# A two-helix minibinder against a pyridoxamine 5'-phosphate oxidase family protein

A tryptophan sits in a loop just ahead of a helix in our target, a pyridoxamine 5'-phosphate oxidase family protein. The site takes in this corner and the neighbouring strands and loops.

Target: MTTDELEAYGMERMDDEEIEQFLSMQSMGVLGLPTEDEPYLIPLSYGFDGGSQLYFVYLVGEESRKAELSERSQSASFLVYSAETAFHWRSVVLSGTLRELSEDERESVTDAQTPTWRPKLIEAAGETERTRFWEFSIEDATGIRHDAQPPGYPFYRRPDGDRSE

Starting binder, 72 residues: SGDEEEEEREAEIIRELIVFMAQSLEDPGAIEVLLRLGRRLAEKYRNRPAARAVILELIAIIERYRDERRRR

Here is the predicted structure of the unmutated complex.
Amino acid sequence: MTTDELEAYGMERMDDEEIEQFLSMQSMGVLGLPTEDEPYLIPLSYGFDGGSQLYFVYLVGEESRKAELSERSQSASFLVYSAETAFHWRSVVLSGTLRELSEDERESVTDAQTPTWRPKLIEAAGETERTRFWEFSIEDATGIRHDAQPPGYPFYRRPDGDRSE
Amino acid sequence: SGDEEEEEREAEIIRELIVFMAQSLEDPGAIEVLLRLGRRLAEKYRNRPAARAVILELIAIIERYRDERRRR
Repeated sequence: MTTDELEAYGMERMDDEEIEQFLSMQSMGVLGLPTEDEPYLIPLSYGFDGGSQLYFVYLVGEESRKAELSERSQSASFLVYSAETAFHWRSVVLSGTLRELSEDERESVTDAQTPTWRPKLIEAAGETERTRFWEFSIEDATGIRHDAQPPGYPFYRRPDGDRSE
Repeated sequence: SGDEEEEEREAEIIRELIVFMAQSLEDPGAIEVLLRLGRRLAEKYRNRPAARAVILELIAIIERYRDERRRR
């Protein structure tokens, strides 16, 4: 499906600026990690640097499947979406790589640009050795936004002398 | 105002606790870390009764989840 065909259905592909604005305004998404079977999915809050990096904080015990998979995986996906109605929604799918931050590096992340990411508050209130900081480096991003009812959808579009006008 | 700023901060912390709970459902060791974090947050917010009540309710939910897993 091309961009023109998406527009006929009330969908538009987001450009890079729209994707960056959307990521800056949202606060949570879903990390997808490959396994041999089902994808492993983790809801996460994230920080966004306004460019090519997202940041996550994991809580880990002695054994952590999310940390193990993150270390092993060559690639990961991150989904951020907002859905208000059936025909008014946005989604951004990111693909990229993960890396755990060293202690020195995590100090530089405290100024992440999303208003909802508060690593210092977590550190002040919690277990610093059991919170691990991870960086997601964006390698590809696809954004779609939908802002109108698709033409020809039969439950709405029947002009009838159609009342849809 | 300082109350509005603190309300926003406490709402964000409560949201992060909920996200950590969702993140931890398949990481059993992380549940104990989360419970310690929740208890410290409840103490930090002892003078903010609405926030403290939500935090304590979340702690109780997490404790029941942990106890059910332990019983088999």

All structures and binding effects here are computed, not measured. Replacements are always in the binder, and the residues they contact belong to the target.

## Along the binder's first helix

The first mutant combines V19I and A22F. The starting binder has no reliable placement, so the old contacts are unknown. Predicted engagement with the target intensifies, making this the current lead. Ile19 rests on Met28 and Phe22 grazes Pro43; the added hydrophobic surface may help seat the helix.

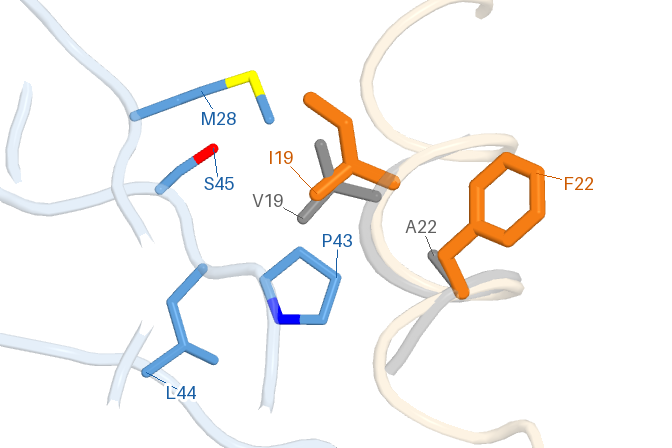
V19I and A22F near target Met28 and Pro43, with old side chains gray, new ones orange and target residues blue. These views use one predicted model apiece and draw its polar contacts as dashes; some don't hold up in repeat predictions, and the text doesn't count them.

E16L and S24D come next. Glu16 lies against Pro119, Lys120 and Leu121, hydrogen-bonding to the backbone of the latter two; Ser24 brushes Leu59. This binder is predicted to bind worse, and its placement becomes uncertain. Glu16 probably caps the start of the target helix, which leucine cannot do, though Asp24 may share the blame.

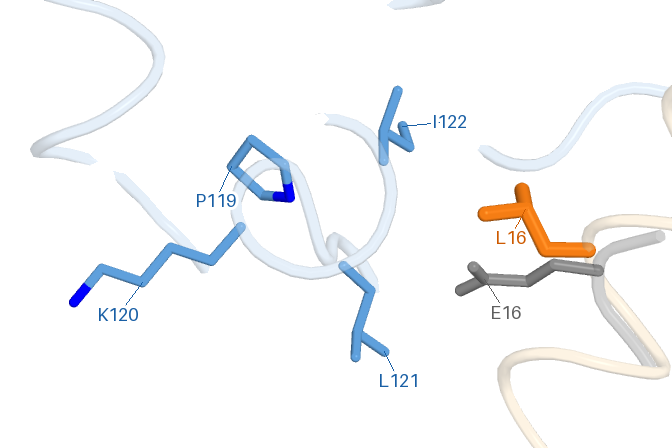
E16L beside target Pro119, Lys120 and Leu121.

I13M and L17R replace two residues touching Leu121, with Ile13 also reaching Lys120. The mutant is predicted to engage less strongly than the current lead. No dependable pose emerges, perhaps because arginine brings charge into a hydrophobic contact.

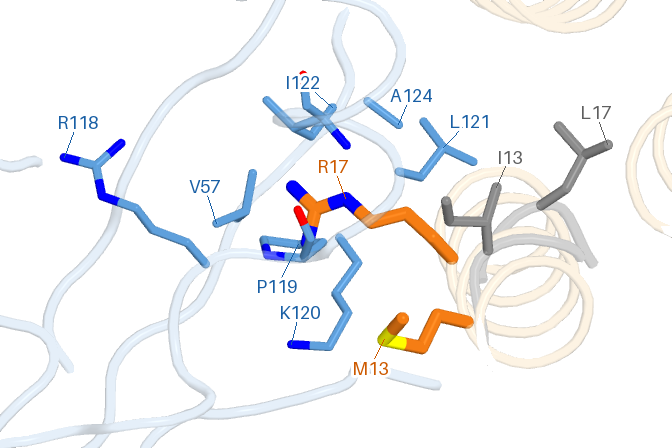
L17R and I13M, overlaid on the earlier design's pose, near target Lys120 and Leu121.

Now take F20L with Q23D. Phe20 contacts Val57, Leu59, Pro119 and Ile122. Gln23 touches Leu44, Tyr58 and Lys66 and hydrogen-bonds to the Val57 and Leu59 backbone. In a word, the prediction is worse. The model cannot settle on a complex, and both shorter side chains may fall short of their partners.

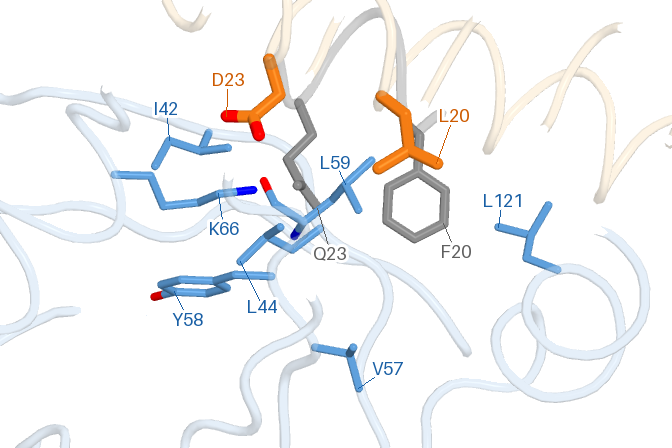
Q23D and F20L near target Leu44, Val57 and Leu59.

## Around Arg130 and the Lys120–Ala125 helix

S24N and R36D alter light contacts: Ser24 with Leu59, and Arg36, on the second helix, with Arg130. With both in place, predicted affinity rises, and this becomes the current lead. Asn24 hydrogen-bonds to Lys66, and Asp36 forms a salt bridge with Arg130, plausibly turning repulsion into attraction. The binder's Gln23 swaps its backbone bonds for one to Ser45.

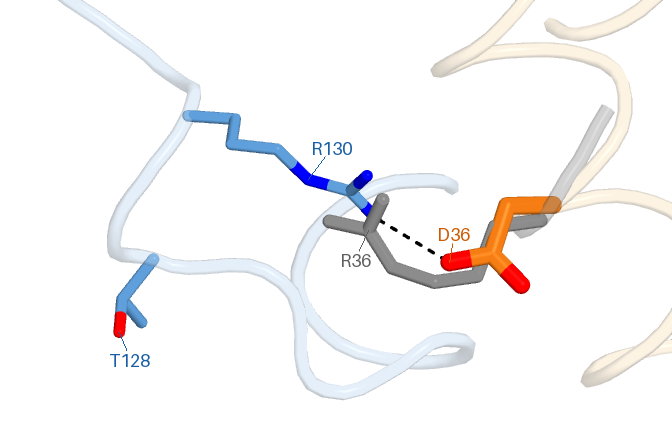
R36D beside target Thr128 and Arg130.

I13D, N24S and D36R change Ile13, which sits on Lys120, Leu121 and Ala124, and reverse the partners of Lys66 and Arg130. Modelled binding diminishes sharply, leaving no credible pose. Only Asp13 separates this mutant from the previous lead, which did dock, so a carboxylate seems unwelcome on that patch.

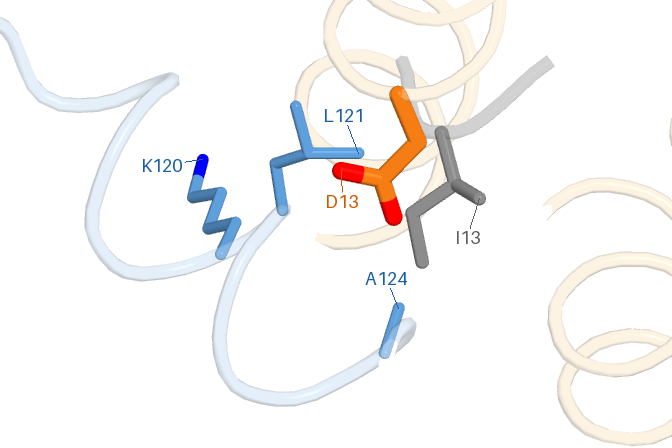
I13D near target Lys120, Leu121 and Ala124.

I13L, F20M and D36S revisit Ile13 and the Asp36 salt bridge, along with Phe20, now on Leu59, Pro119 and Leu121. Computed engagement fades. Leu13 keeps the old contacts, but Met20 trades Pro119 for Arg118 and Ser36 offers Arg130 only a hydrogen bond. Either loss could matter.

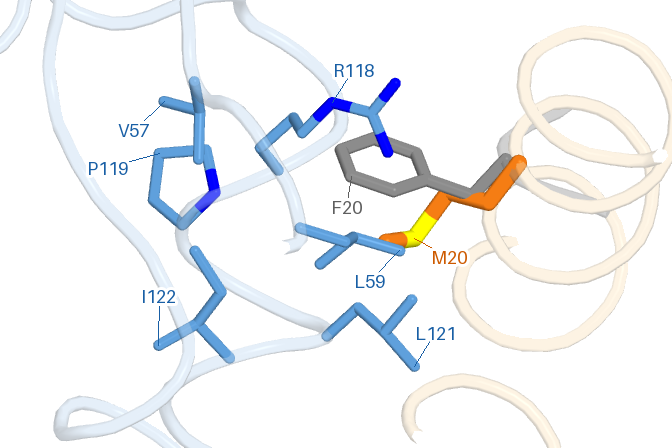
F20M among target Leu59, Arg118, Pro119 and Leu121.

E12Y and R40Y introduce tyrosines. Glu12 leans on Lys120; Arg40 pairs with Glu127 and bonds to the Ala125 backbone, despite lying near Arg130. This binder is expected to bind far worse and cannot be placed with confidence. Removing charges that complement the target is a plausible cause.

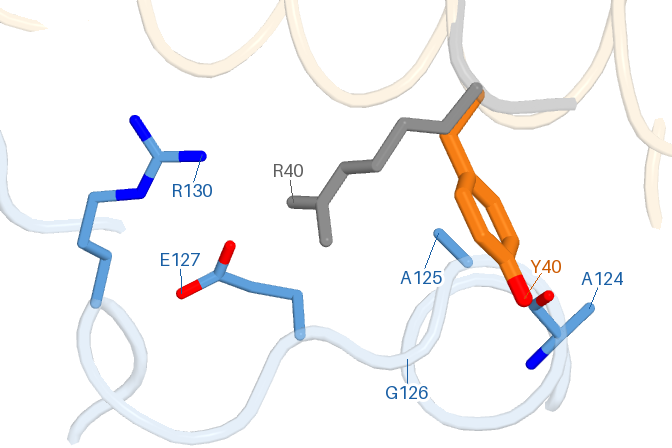
R40Y, overlaid on the earlier design's pose, near target Ala125, Glu127 and Arg130.

Q23A, A30S and L37Y span both helices. Gln23 touches Pro43 and Leu44 and bonds to Ser45, Ala30 meets Leu59, and Leu37 meets Ala125 and Glu127. The modelled mutant engages less strongly than the current lead. Ser30 bonds to the Leu59 backbone and Tyr37 spreads widely, bonding to Glu127, but Ala23 only skims the surface and Arg40 loses its salt bridge. Those losses may outweigh the gains.

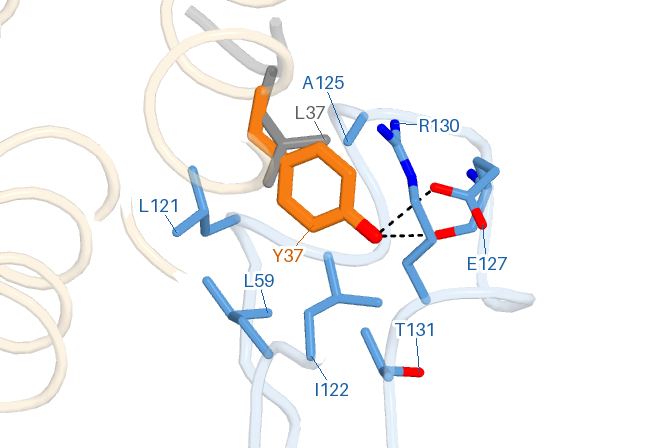
L37Y among target Leu59, Leu121, Glu127 and Thr131.

Consider L41E with K44D. Leu41 covers Leu121, Ala124 and Ala125, while Lys44 bonds to the Ala124 backbone. The computed verdict is much worse, with no trustworthy pose. Acids probably suit neither this nonpolar face nor the backbone carbonyls ending the target helix.

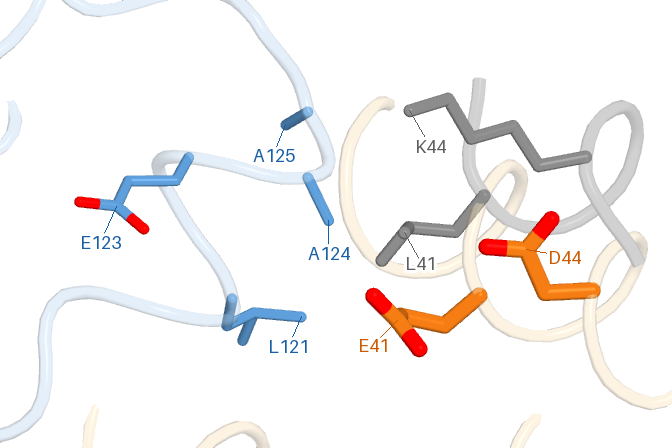
L41E and K44D near target Leu121, Ala124 and Ala125.

L17V and F20L trim Leu17, on Leu121, and Phe20, on Leu59, Pro119 and Leu121. Predicted affinity falls. Both retain Leu121, but Leu20 misses Pro119, as methionine did, suggesting that the ring fills this space better.

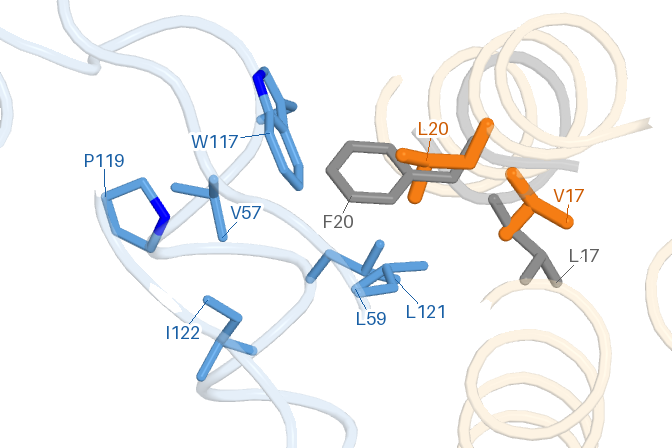
F20L and L17V near target Leu59, Pro119 and Leu121.

## The Gly61 loop and the strand at Ser45

I19F and G29A enlarge Ile19, which now only grazes Met28 and Ser45, and Gly29, which grazes Gly61 and Glu63. The model predicts that binding diminishes. Phe19 brushes Thr116 and Ala29 rests on Gly61; these contacts do not explain the decline.

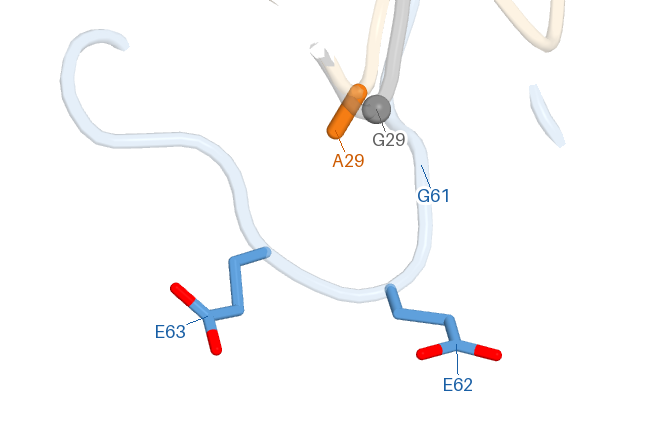
G29A beside target Gly61, Glu62 and Glu63.

G29D alone changes the same glycine. Modelled engagement intensifies, and the mutant becomes the current lead. Asp29 hydrogen-bonds to the backbone of Gly61, Glu62 and Glu63 and touches Ser64. The loop's amides probably cradle the carboxylate despite the acidic side chains nearby. The gain comes even though Asn24 loses its bond to Lys66.

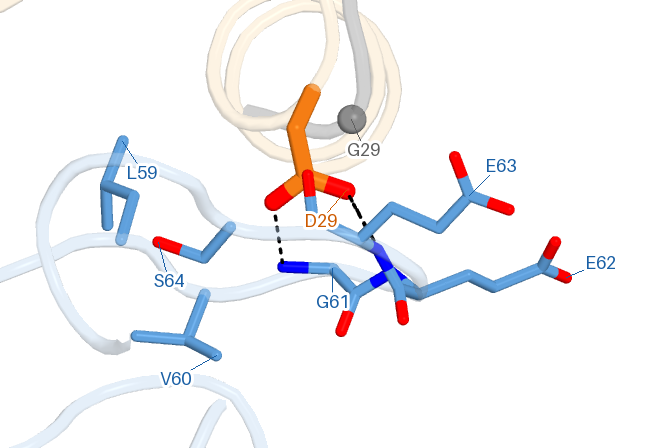
G29D against the target loop from Val60 to Ser64.

I13L and Q23D replace Ile13, on Lys120 and Leu121, and Gln23, which lies along Pro43, Leu44 and Ser45, bonding to the serine. With both in place, the binder is expected to bind worse. Leu13 shifts to Leu121 and Ala124. Asp23 still bonds to Ser45 but leaves Pro43 and Leu44, so reach may matter.

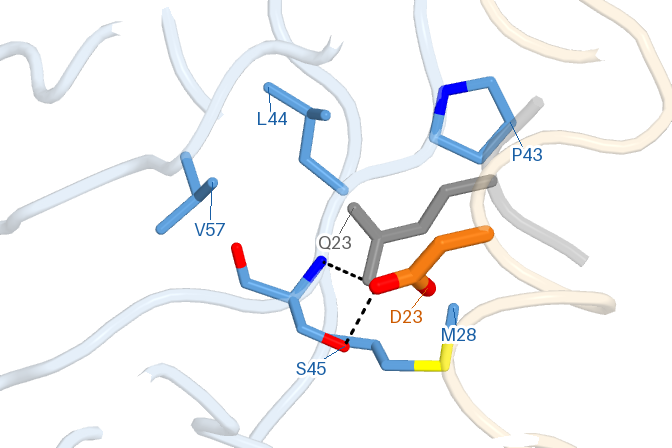
Q23D near target Pro43, Leu44 and Ser45.

Q23D is then made alone, replacing that same glutamine. Predicted engagement is far weaker than the current lead's. Asp23 keeps a Ser45 bond and gains a salt bridge with Arg118, yet Glu16 and Phe20 both lose Pro119. The new pairing may pull the helix out of position, and Leu13 apparently softened the damage in the preceding mutant.

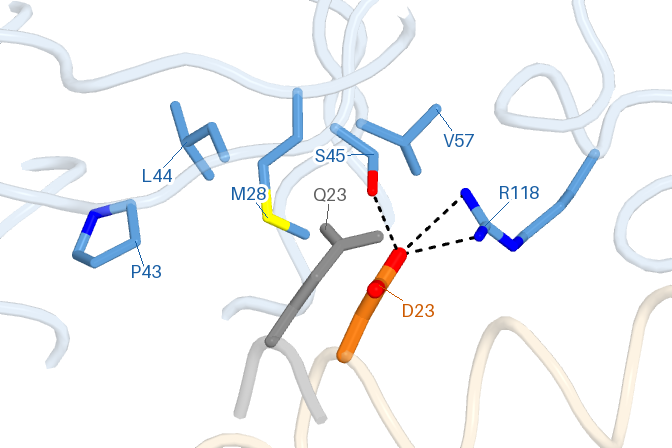
Q23D with target Ser45 and Arg118.

## Either side of Leu121

E16Q and L37I are conservative. Glu16 holds the Lys120 and Leu121 backbone, and Leu37 touches Leu59 and Glu127. Summed up, the forecast is worse. Ile37 adds Leu121 and Ala125, while Gln16 touches Trp117 but loses Pro119 and the Lys120 bond. A neutral amide probably caps the helix less well.

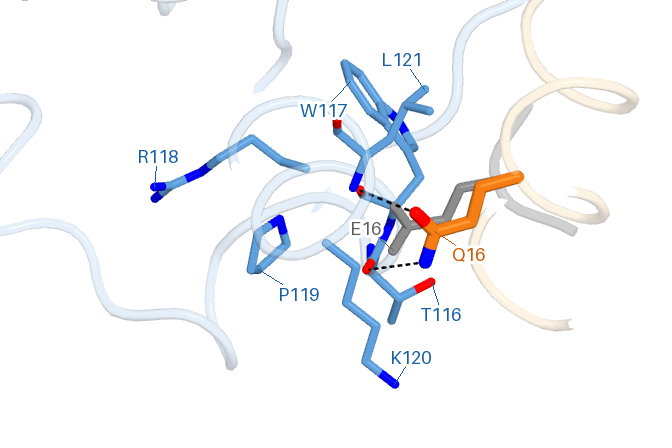
E16Q near target Trp117, Lys120 and Leu121.

I13L, I18E and K44R change Ile13, on Lys120 and Leu121; Ile18, which has no consistent partner; and Lys44, on Ala124. Computed affinity rises, and all three are kept. Leu13 adds Ala124, Glu18 still has no partner and Arg44 stays on Ala124, while Leu41 loses Ala124 and Ala125. These small shifts do not reveal which replacement helps.

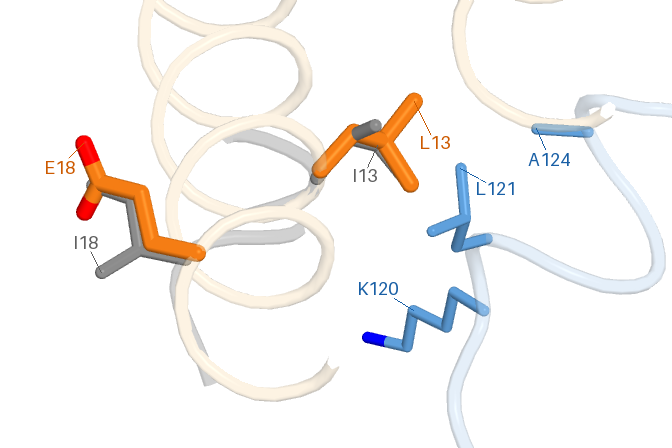
I13L and I18E with target Lys120, Leu121 and Ala124.

## What the target wants

The best design carries Leu13, Glu18, Ile19, Phe22, Asn24, Asp29, Asp36 and Arg44 in place of the starting residues. Its modelled interface is confident, and its predicted binding is far better than at the start.

Final binder: SGDEEEEEREAELIRELEIFMFQNLEDPDAIEVLLDLGRRLAERYRNRPAARAVILELIAIIERYRDERRRR

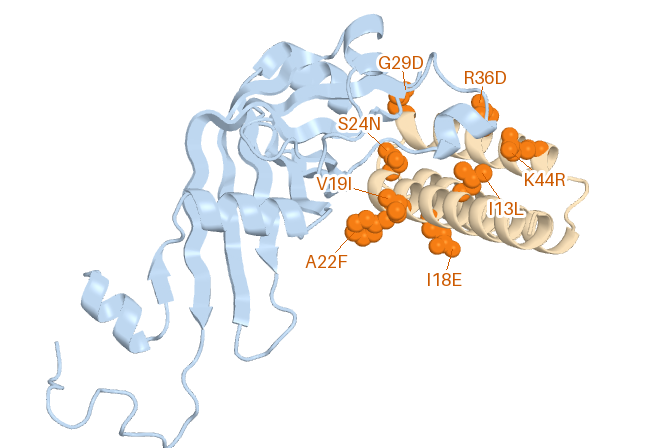
The final complex, with the target pale blue, the binder pale orange and side chains that differ from the start as orange spheres.

The predictions favor a hydrophobic centre. Binder Leu13, Leu17 and Leu41 gather on target Leu121, Phe20 bridges Leu59, Trp117, Pro119 and Leu121, and Ala30, Val33, Leu34 and Leu37 cover Leu59.

Around it, they favor carboxylates that meet the target's backbone: Glu16 at the start of the Lys120 helix and Asp29 in the Gly61 loop. Gln23 supplies a long, neutral partner for Leu44 and Ser45. At the rim, binder Glu12, Asp27, Asp36 and Arg40 complement target Lys120, Lys66, Arg130 and Glu127, respectively.

The clearest things to avoid are aspartate at binder position 23 or 13. With less certainty, because the replacements came in groups, the predictions also discourage charge at 17 or 41, a smaller side chain at 20, and neutral residues at 16, 36 or 40.